# Fitting an antibody Fv to urease accessory protein UreE

The site on UreE from Oscillatoriales posed a problem of mixed chemistry. Its strands and loops put nonpolar side chains beside charged ones and exposed backbone groups, so an antibody had to cover greasy patches without stranding polar atoms. Every structure and binding effect here is a computer model's estimate, presumably reasonable but never measured.

Target sequence: MLVFTQKLAPDLDRIPDWTIALTAEQRTKTRQHIDIPGADRMTLCLDRGVNISEGDRLISETGDKVVAIVAQPEPVITVTAQTNLDLIRAAYHLGNRHVPLEITSQYLRLEPDGVLADLLIKLGCHVTQEIAPFYPDRGAYHGHDH

Starting Fv: VH: EVQLQQSGPELVQPGASVKISCKTSGYTITDRYIHWVKQSHGKSLEWIGGIDPEDDKTSYKQSFKDKATLTVDKSSSTAYMELNSLTSEDSAVYYCATGQFKYWGQGTLVTVSA VL: DILLTQSPAILSVSPGERVSFSCRASQSVEFYLHWFQQRINGSPRLLIEYILYPASGIPSRFSGSGSGTDFTLTINSVESEDIADYYCQQTGSTIITFGSGTKLEIK

Computed backbone of the complex, before any changes:
């Protein structure tokens, strides 16, 4: 069993020993067991308050093994608009509703929600349900997750 | 660097057995699951099974369960696959692979004479 | 066992063209879908993991897409070194399976 205990500074020169996919929710967990069907078994055991971001690499407690983390594709709603202003307005209304959002200059993403999809359409946005990587913003108050 | 070195070509008679070796280097053999893959003439890849070298637990595709036996010798860092009761349908190239299929052996040709 | 069907069996394109390889699963494999390249006389080479992610050292012209049961490998602009057989693979169950393969030819 392999145990990974620390994040590494970015080092794209090293080929990771393993690559694993985690959902946005899984990337908030500091302790978890990972079973890959027909493959290696791993344990993540990170310090409290450590969060995993896309492209992060973790090092084993022995210091000699590296695992790379990618975002597991998961159900999302992707939101686009004809104008940046419409997209900004959409982000404002979703933020007022405390909706966890991935925010980019080109699109928003959120967990599937039929009521919010209807709201977004009324705001003039184009809404697509799809399976994609999800990176919700942490927000100003996010640093106290468990 | 991770390397998998397989044993050389085998020419065998129908009904015989063959044992293919896969010597690992550049990592500790117990750290990674080892897979075996068959490729028949005509280019199909077929997973045979795999073994966890830490506890010797195996998984097999059903069609290979009575055909193939997977083992590991930790002291020599070598994985083995034994194929029994060979027929012409067993003539193929056989690969070992590890590291989530990131690393592959060079393949071992098995030819079962008609 | 989960059957992976690749189509077409042979793709023939000119250098610089965009080409897409199709892989269909007999049941959902979620995101456990991977792509391999095999050049003549070579071992298989991992191209794409988990539908989307190129393996280390894979040129940016290779990309993957799809979900559930329908998956696509795309080469944005084919080069002569891309002449090879291409296989999809699922690892979503304890019994791993590979697709039937698609041969890429350059006109």
């Amino acid at each position: 069993m392999l145990v990974f205990t620390q994040k590494l500074a970015p080092d794209l020169d090293r080929i990771p020993d393993w690559t694993i996919a985690l959902t946005a929710e899984q990337r908030t967990k500091t302790r978890q067991h990972i079973d890959i069907p027909g493959a290696d078994r791993m344990t993540l055991c990170l310090d409290r308050g450590v969060n995993i971001s896309e492209g992060d690499r973790l090092i084993s407690e022995t210091g000699d093994k590296v695992v790379a983390i990618v975002a597991q594709p998961e159900p999302v709603i992707t939101v686009t608009a004809q104008t940046n202003l419409d997209l900004i307005r959409a982000a404002y209304h979703l933020g007022n509703r405390h909706v966890p959002l991935e925010i980019t200059s080109q699109y928003l993403r959120l967990e599937p929600d039929g009521v919010l999809a209807d709201l977004l359409i009324k705001l003039g946005c184009h809404v697509t349900q799809e399976i994609a990587p999800f990176y919700p913003d942490r927000g100003a108050y996010h640093g106290h997750d468990h | 660097e991770v390397q998998l070195q397989q044993s050389g070509p085998e020419l065998v008679q129908p009904g015989a057995s063959v044992k293919i070796s896969c010597k690992t280097s550049g990592y500790t053999i117990t750290d990674r699951y080892i897979h075996w893959v068959k490729q028949s003439h005509g280019k199909s890849l077929e997973w045979i099974g795999g073994i966890d070298p830490e506890d010797d637990k195996t998984s097999y595709k059903q069609s290979f369960k009575d055909k193939a036996t997977l083992t590991v010798d930790k002291s020599s860092s070598t994985a083995y696959m034994e194929l029994n009761s060979l027929t012409s349908e067993d003539s193929a190239v056989y690969y070992c692979a590890t590291g989530q299929f990131k690393y592959w052996g060079q393949g071992t040709l098995v030819t079962v004479s008609a | 066992d989960i059957l992976l069907t690749q189509s077409p069996a042979i793709l023939s394109v000119s250098p610089g063209e965009r080409v897409s390889f199709s892989c269909r699963a007999s049941q959902s494999v979620e995101f456990y879908l991977h792509w391999f390249q095999q050049r003549i006389n070579g071992s298989p080479r991992l191209l794409i993991e988990y539908i989307l992610y190129p393996a280390s050292g894979i040129p940016s012209r290779f990309s993957g897409s799809g979900s559930g049961t329908d998956f696509t490998l795309t080469i944005n602009s084919v080069e002569s070194e891309d002449i090879a057989d291409y296989y999809c693979q699922q690892t979503g169950s304890t019994i791993i399976t590979f697709g039937s393969g698609t041969k890429l030819e350059i006109k």

Binder residues are marked HC (heavy chain) or LC (light chain), and unmarked residues belong to the target. Numbering is sequential along each chain.

## Trial 1: LC G92L

LC G92, in CDR-L3, only grazed P37. Our calculations indicated that leucine was about neutral toward complex formation, so the start remained the running best. The larger side chain still just brushed P37, apparently adding no useful packing.

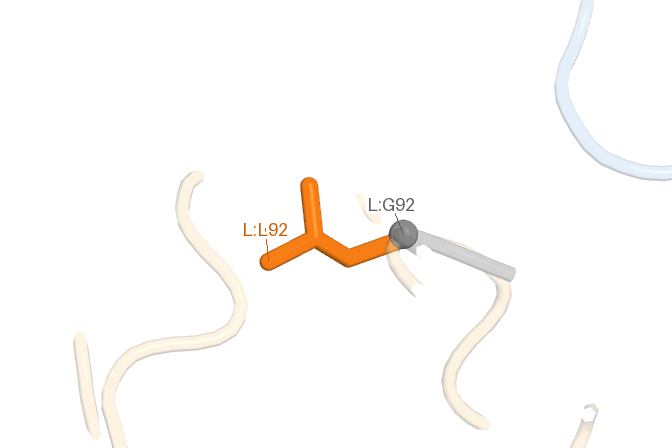
LC G92L, with no target residue near enough to draw; close-ups show the old side chain in gray, the new in orange and target residues in blue. In every panel, a dashed line is a polar contact in that particular model; the text goes by what most predictions agree on, which may be fewer bonds.

## Trial 2: LC Y53G

LC Y53, in CDR-L2, lay against V70 and A71 and hydrogen-bonded to the A71 backbone. Swapping in glycine was predicted to leave a far weaker binder, and it was dropped. No reliable pose emerged, plausibly because glycine removed both the ring and its polar anchor.

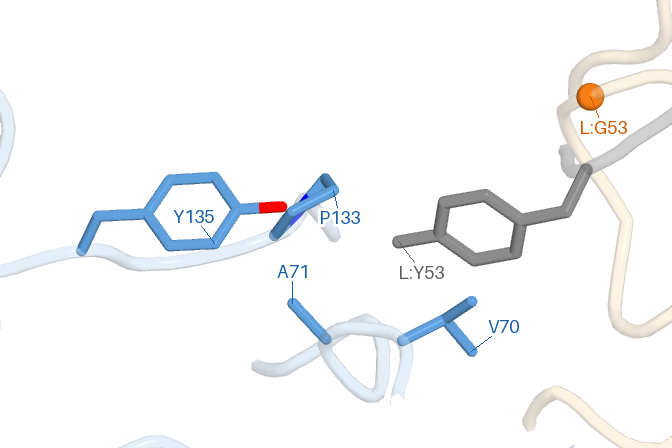
LC Y53G laid onto the earlier design's pose, with V70, A71, P133 and Y135.

## Trial 3: LC L52V

LC L52, also in CDR-L2, rested on P133. The valine variant was a drop, with far worse predicted binding. The model could not place it with confidence. Valine, shorter and branched nearer the backbone, may have been unable to reach the proline ring.

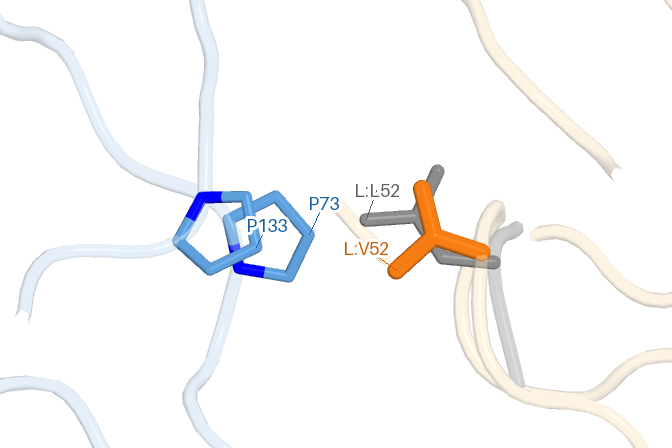
LC L52V with P73 and P133.

## Trial 4: HC Y33R

HC Y33, in CDR-H1, covered G38 and A39, and its backbone hydrogen-bonded to D40. Predicted affinity with arginine stood above that of the running best, and the mutation was kept. The backbone bond survived, while the ring's packing went. Positive charge near acidic D40 may have helped, although no salt bridge appeared.

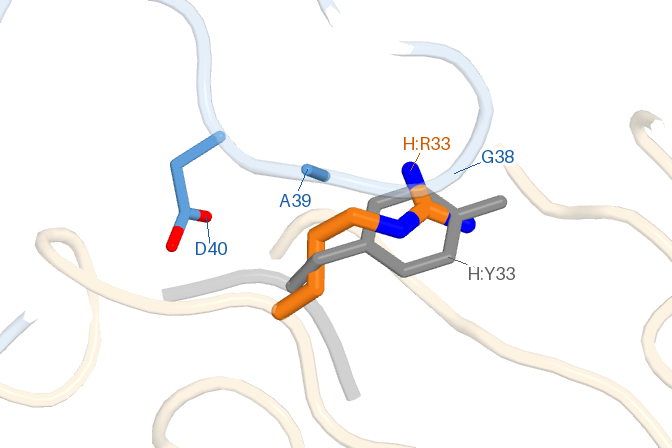
HC Y33R with G38, A39 and D40.

## Trial 5: HC R32K

HC R32, in CDR-H1, formed a salt bridge with D17 and leaned on W18. Lysine left the binder stronger in the model and was carried forward. Both contacts persisted, and LC S56 gained one with I15. The slimmer cation perhaps let the Fv settle differently, but its own contacts did not explain the gain.

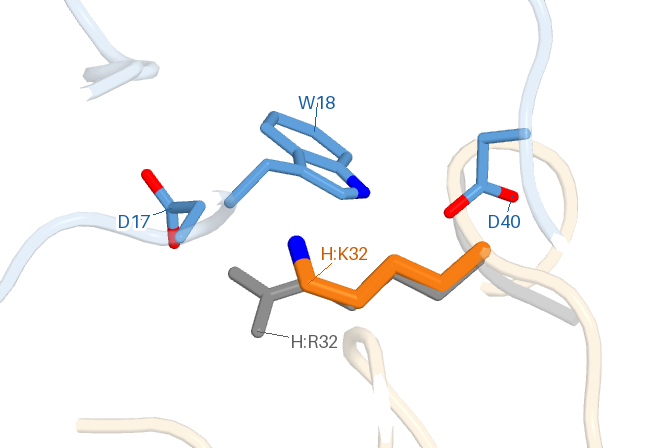
HC R32K with D17, W18 and D40.

## Trial 6: HC Q100Y

HC Q100, in CDR-H3, sat against W18 and I36 and hydrogen-bonded to the T19 backbone. Our calculations indicated that tyrosine strongly disfavored complex formation, so glutamine stayed. The variant had no dependable pose. A rigid ring probably fitted poorly where a flexible amide had reached the strand.

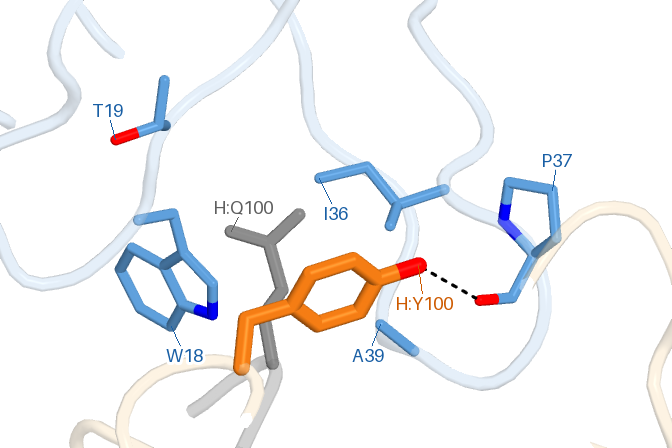
HC Q100Y with W18, T19, I36, P37 and A39.

## Trial 7: LC F31T

LC F31, in CDR-L1, spanned A21, Q72 and P73. Swapping in threonine was expected to leave an about equally good binder, and it was not adopted. Threonine retained Q72 and P73 but lost A21. Elsewhere, HC E54 bonded to the M1 backbone, HC Q100 met A39 and LC L52 met P73, while HC H35 lost its bond to the G38 backbone. These shifts may have cancelled out.

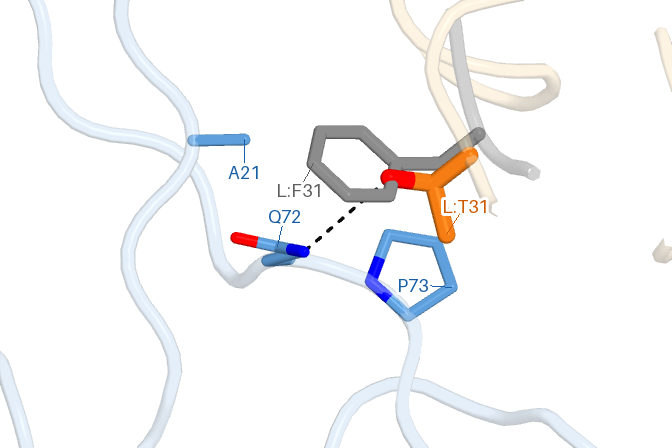
LC F31T with A21, Q72 and P73.

## Trial 8: HC R33D

In the running best, HC R33 touched A39 and kept its backbone bond to D40. The aspartate variant was a drop, predicted to bind worse. Both contacts vanished, and its carboxylate lay near that of D40, suggesting repulsion. HC K102 also lost its packing on D17 and W18, and LC S56 left I15.

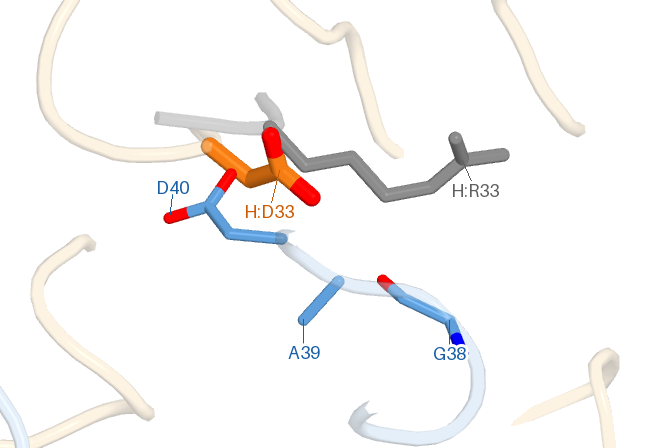
HC R33D with G38, A39 and D40.

## Trial 9: HC Y103R

HC Y103, in CDR-H3, only skimmed I15, P16 and D17. Computed affinity with arginine stood above that of the running best, and the mutation joined the design. Arginine made no persistent target contact, so contacts left the gain unexplained. Longer-range attraction to the acidic surface around D17 was one possibility.

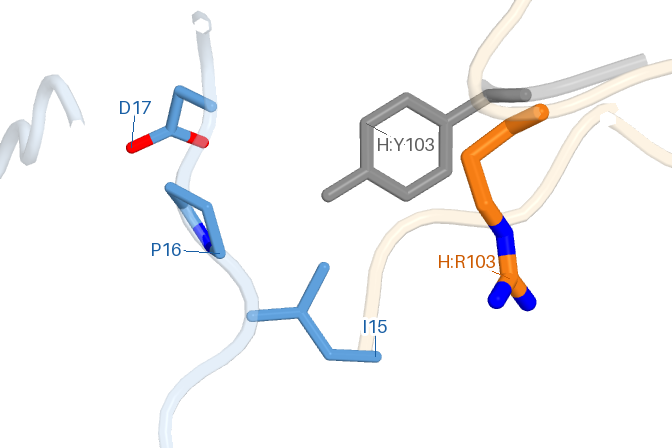
HC Y103R with I15, P16 and D17.

## Trial 10: HC R33P

HC R33 still met A39 and bonded through its backbone to D40. Proline left the binder far weaker by prediction and was discarded. It packed against G38 and A39 but lost the bond, probably because proline has no backbone NH to donate. HC D52 also came near the like-charged D40, and LC Y53 touched the target's E54.

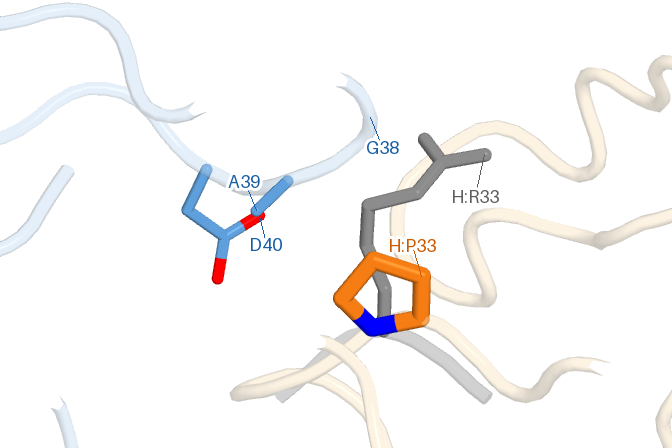
HC R33P with G38, A39 and D40.

## Trial 11: HC E54D

HC E54, in CDR-H2, was hardly in contact with M1. Our calculations indicated that aspartate was roughly neutral toward complex formation, and the running best stood. The shorter acid had no stable partner, suggesting that the marginal contact had been worth little.

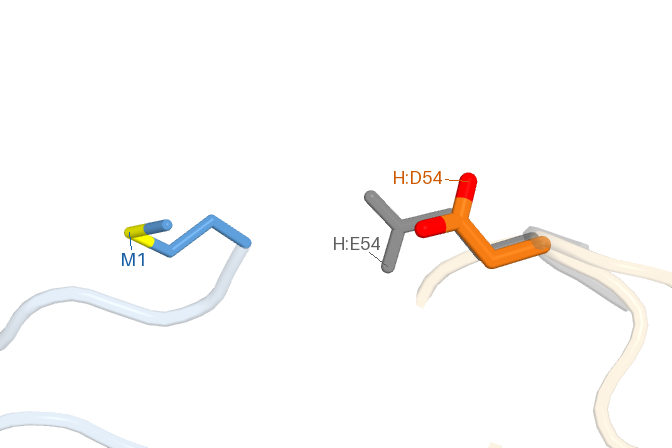
HC E54D with M1.

## Trial 12: HC R33D

Aspartate again replaced HC R33, with its A39 contact and D40 bond, now in the design carrying HC Y103R. The swap was predicted to leave a weaker binder and was rejected. This time aspartate touched only G38, with no close approach of like charges. Losing the backbone bond and the positive charge therefore fitted both aspartate trials better than direct repulsion alone.

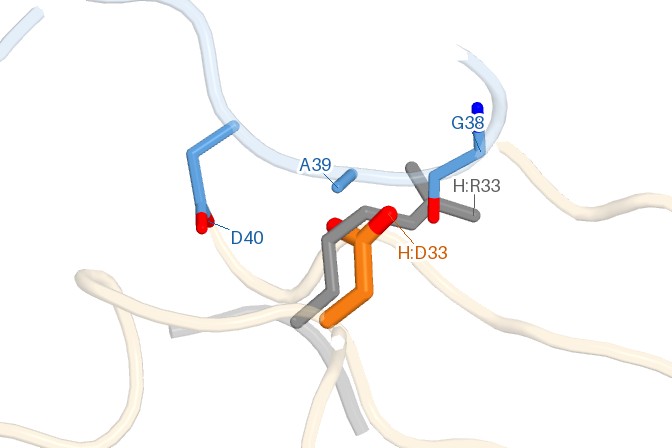
HC R33D with G38, A39 and D40.

## Trial 13: LC S56A

LC S56, in CDR-L2, rested against I15. The alanine variant brought no real gain or loss in predicted binding, so serine stayed. Alanine made the same contact, implying that the hydroxyl contributed little.

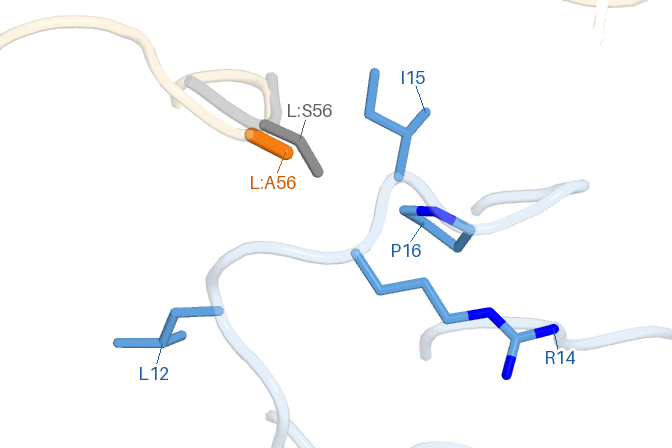
LC S56A with L12, R14, I15 and P16.

## Trial 14: LC S56I

Isoleucine was next tried in place of LC S56, beside I15. Modelled affinity stood about level with that of the running best, which was retained. Isoleucine reached both I15 and P16, but this spot was probably too peripheral for extra nonpolar surface to matter.

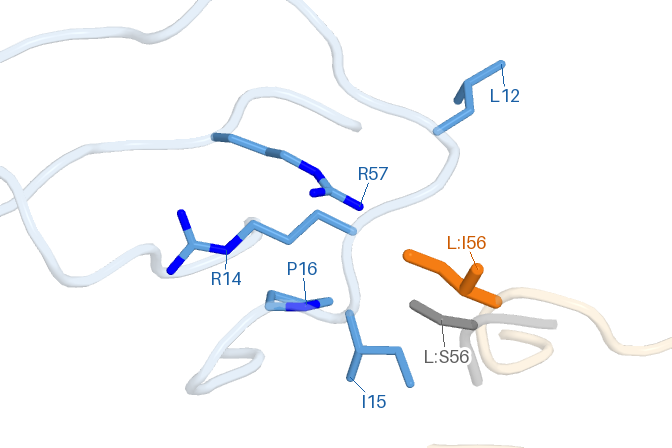
LC S56I with L12, R14, I15, P16 and R57.

## Trial 15: HC H35D

HC H35, in CDR-H1, hydrogen-bonded to the G38 backbone. Aspartate left the binder about equally good in the model and was not taken up. It held no lasting target contact, so the bond appeared dispensable, consistent with its loss in trial 7.

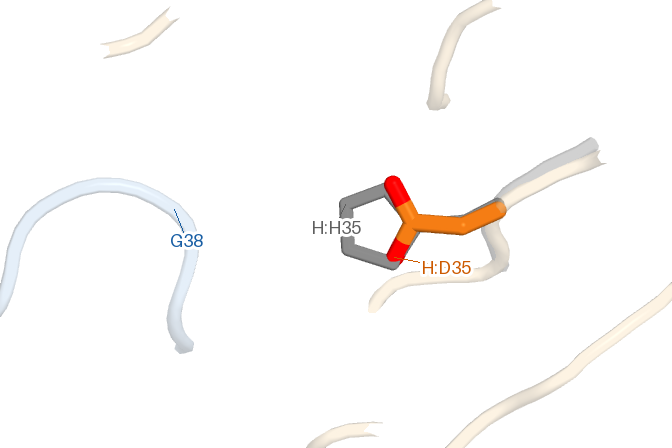
HC H35D with G38.

## Trial 16: LC E49N

LC E49, a framework residue, packed against T19 and hydrogen-bonded to it. Our calculations indicated that asparagine strongly disfavored complex formation, and glutamate was kept. Asparagine scarcely reached T19. It is both shorter and uncharged, and either difference could have cost the bond.

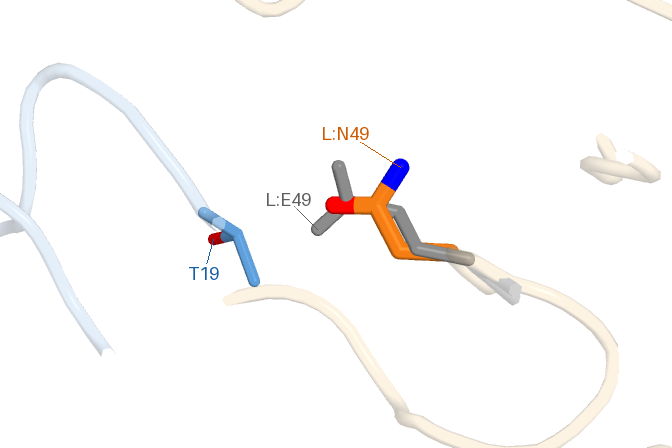
LC E49N with T19.

## The resulting design

The best design overall carried HC R32K+Y33R+Y103R. It was predicted to bind far better than the start, with a confidently modelled interface.

Final Fv: VH: EVQLQQSGPELVQPGASVKISCKTSGYTITDKRIHWVKQSHGKSLEWIGGIDPEDDKTSYKQSFKDKATLTVDKSSSTAYMELNSLTSEDSAVYYCATGQFKRWGQGTLVTVSA VL: DILLTQSPAILSVSPGERVSFSCRASQSVEFYLHWFQQRINGSPRLLIEYILYPASGIPSRFSGSGSGTDFTLTINSVESEDIADYYCQQTGSTIITFGSGTKLEIK

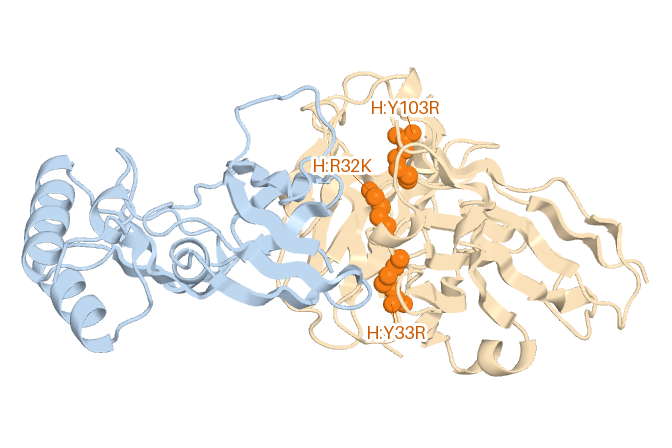
The whole final complex, with the target in pale blue, the binder in pale orange and side chains differing from the start as orange spheres.

## What this target wants

The predictions favored a polar grip on T19, flanked by nonpolar packing. That meant glutamate at LC 49 and glutamine at HC 100, with LC Y50 and HC K102 also bonding to T19, though these two were never varied. On the flank, they favored leucine at LC 52 against P133 and tyrosine at LC 53 against V70 and A71.

Near the target's aspartates, the predictions favored cations: lysine at HC 32 paired with D17, arginine at HC 33 with its backbone free to bond to D40, and arginine at HC 103, whose benefit had no direct contact behind it. HC 35, HC 54, LC 31, LC 56 and LC 92 tolerated the substitutions tried but gained nothing.

The changes to avoid, by these predictions, were smaller side chains at LC 49, LC 52 or LC 53, a bulky ring at HC 100, and an acid or proline at HC 33.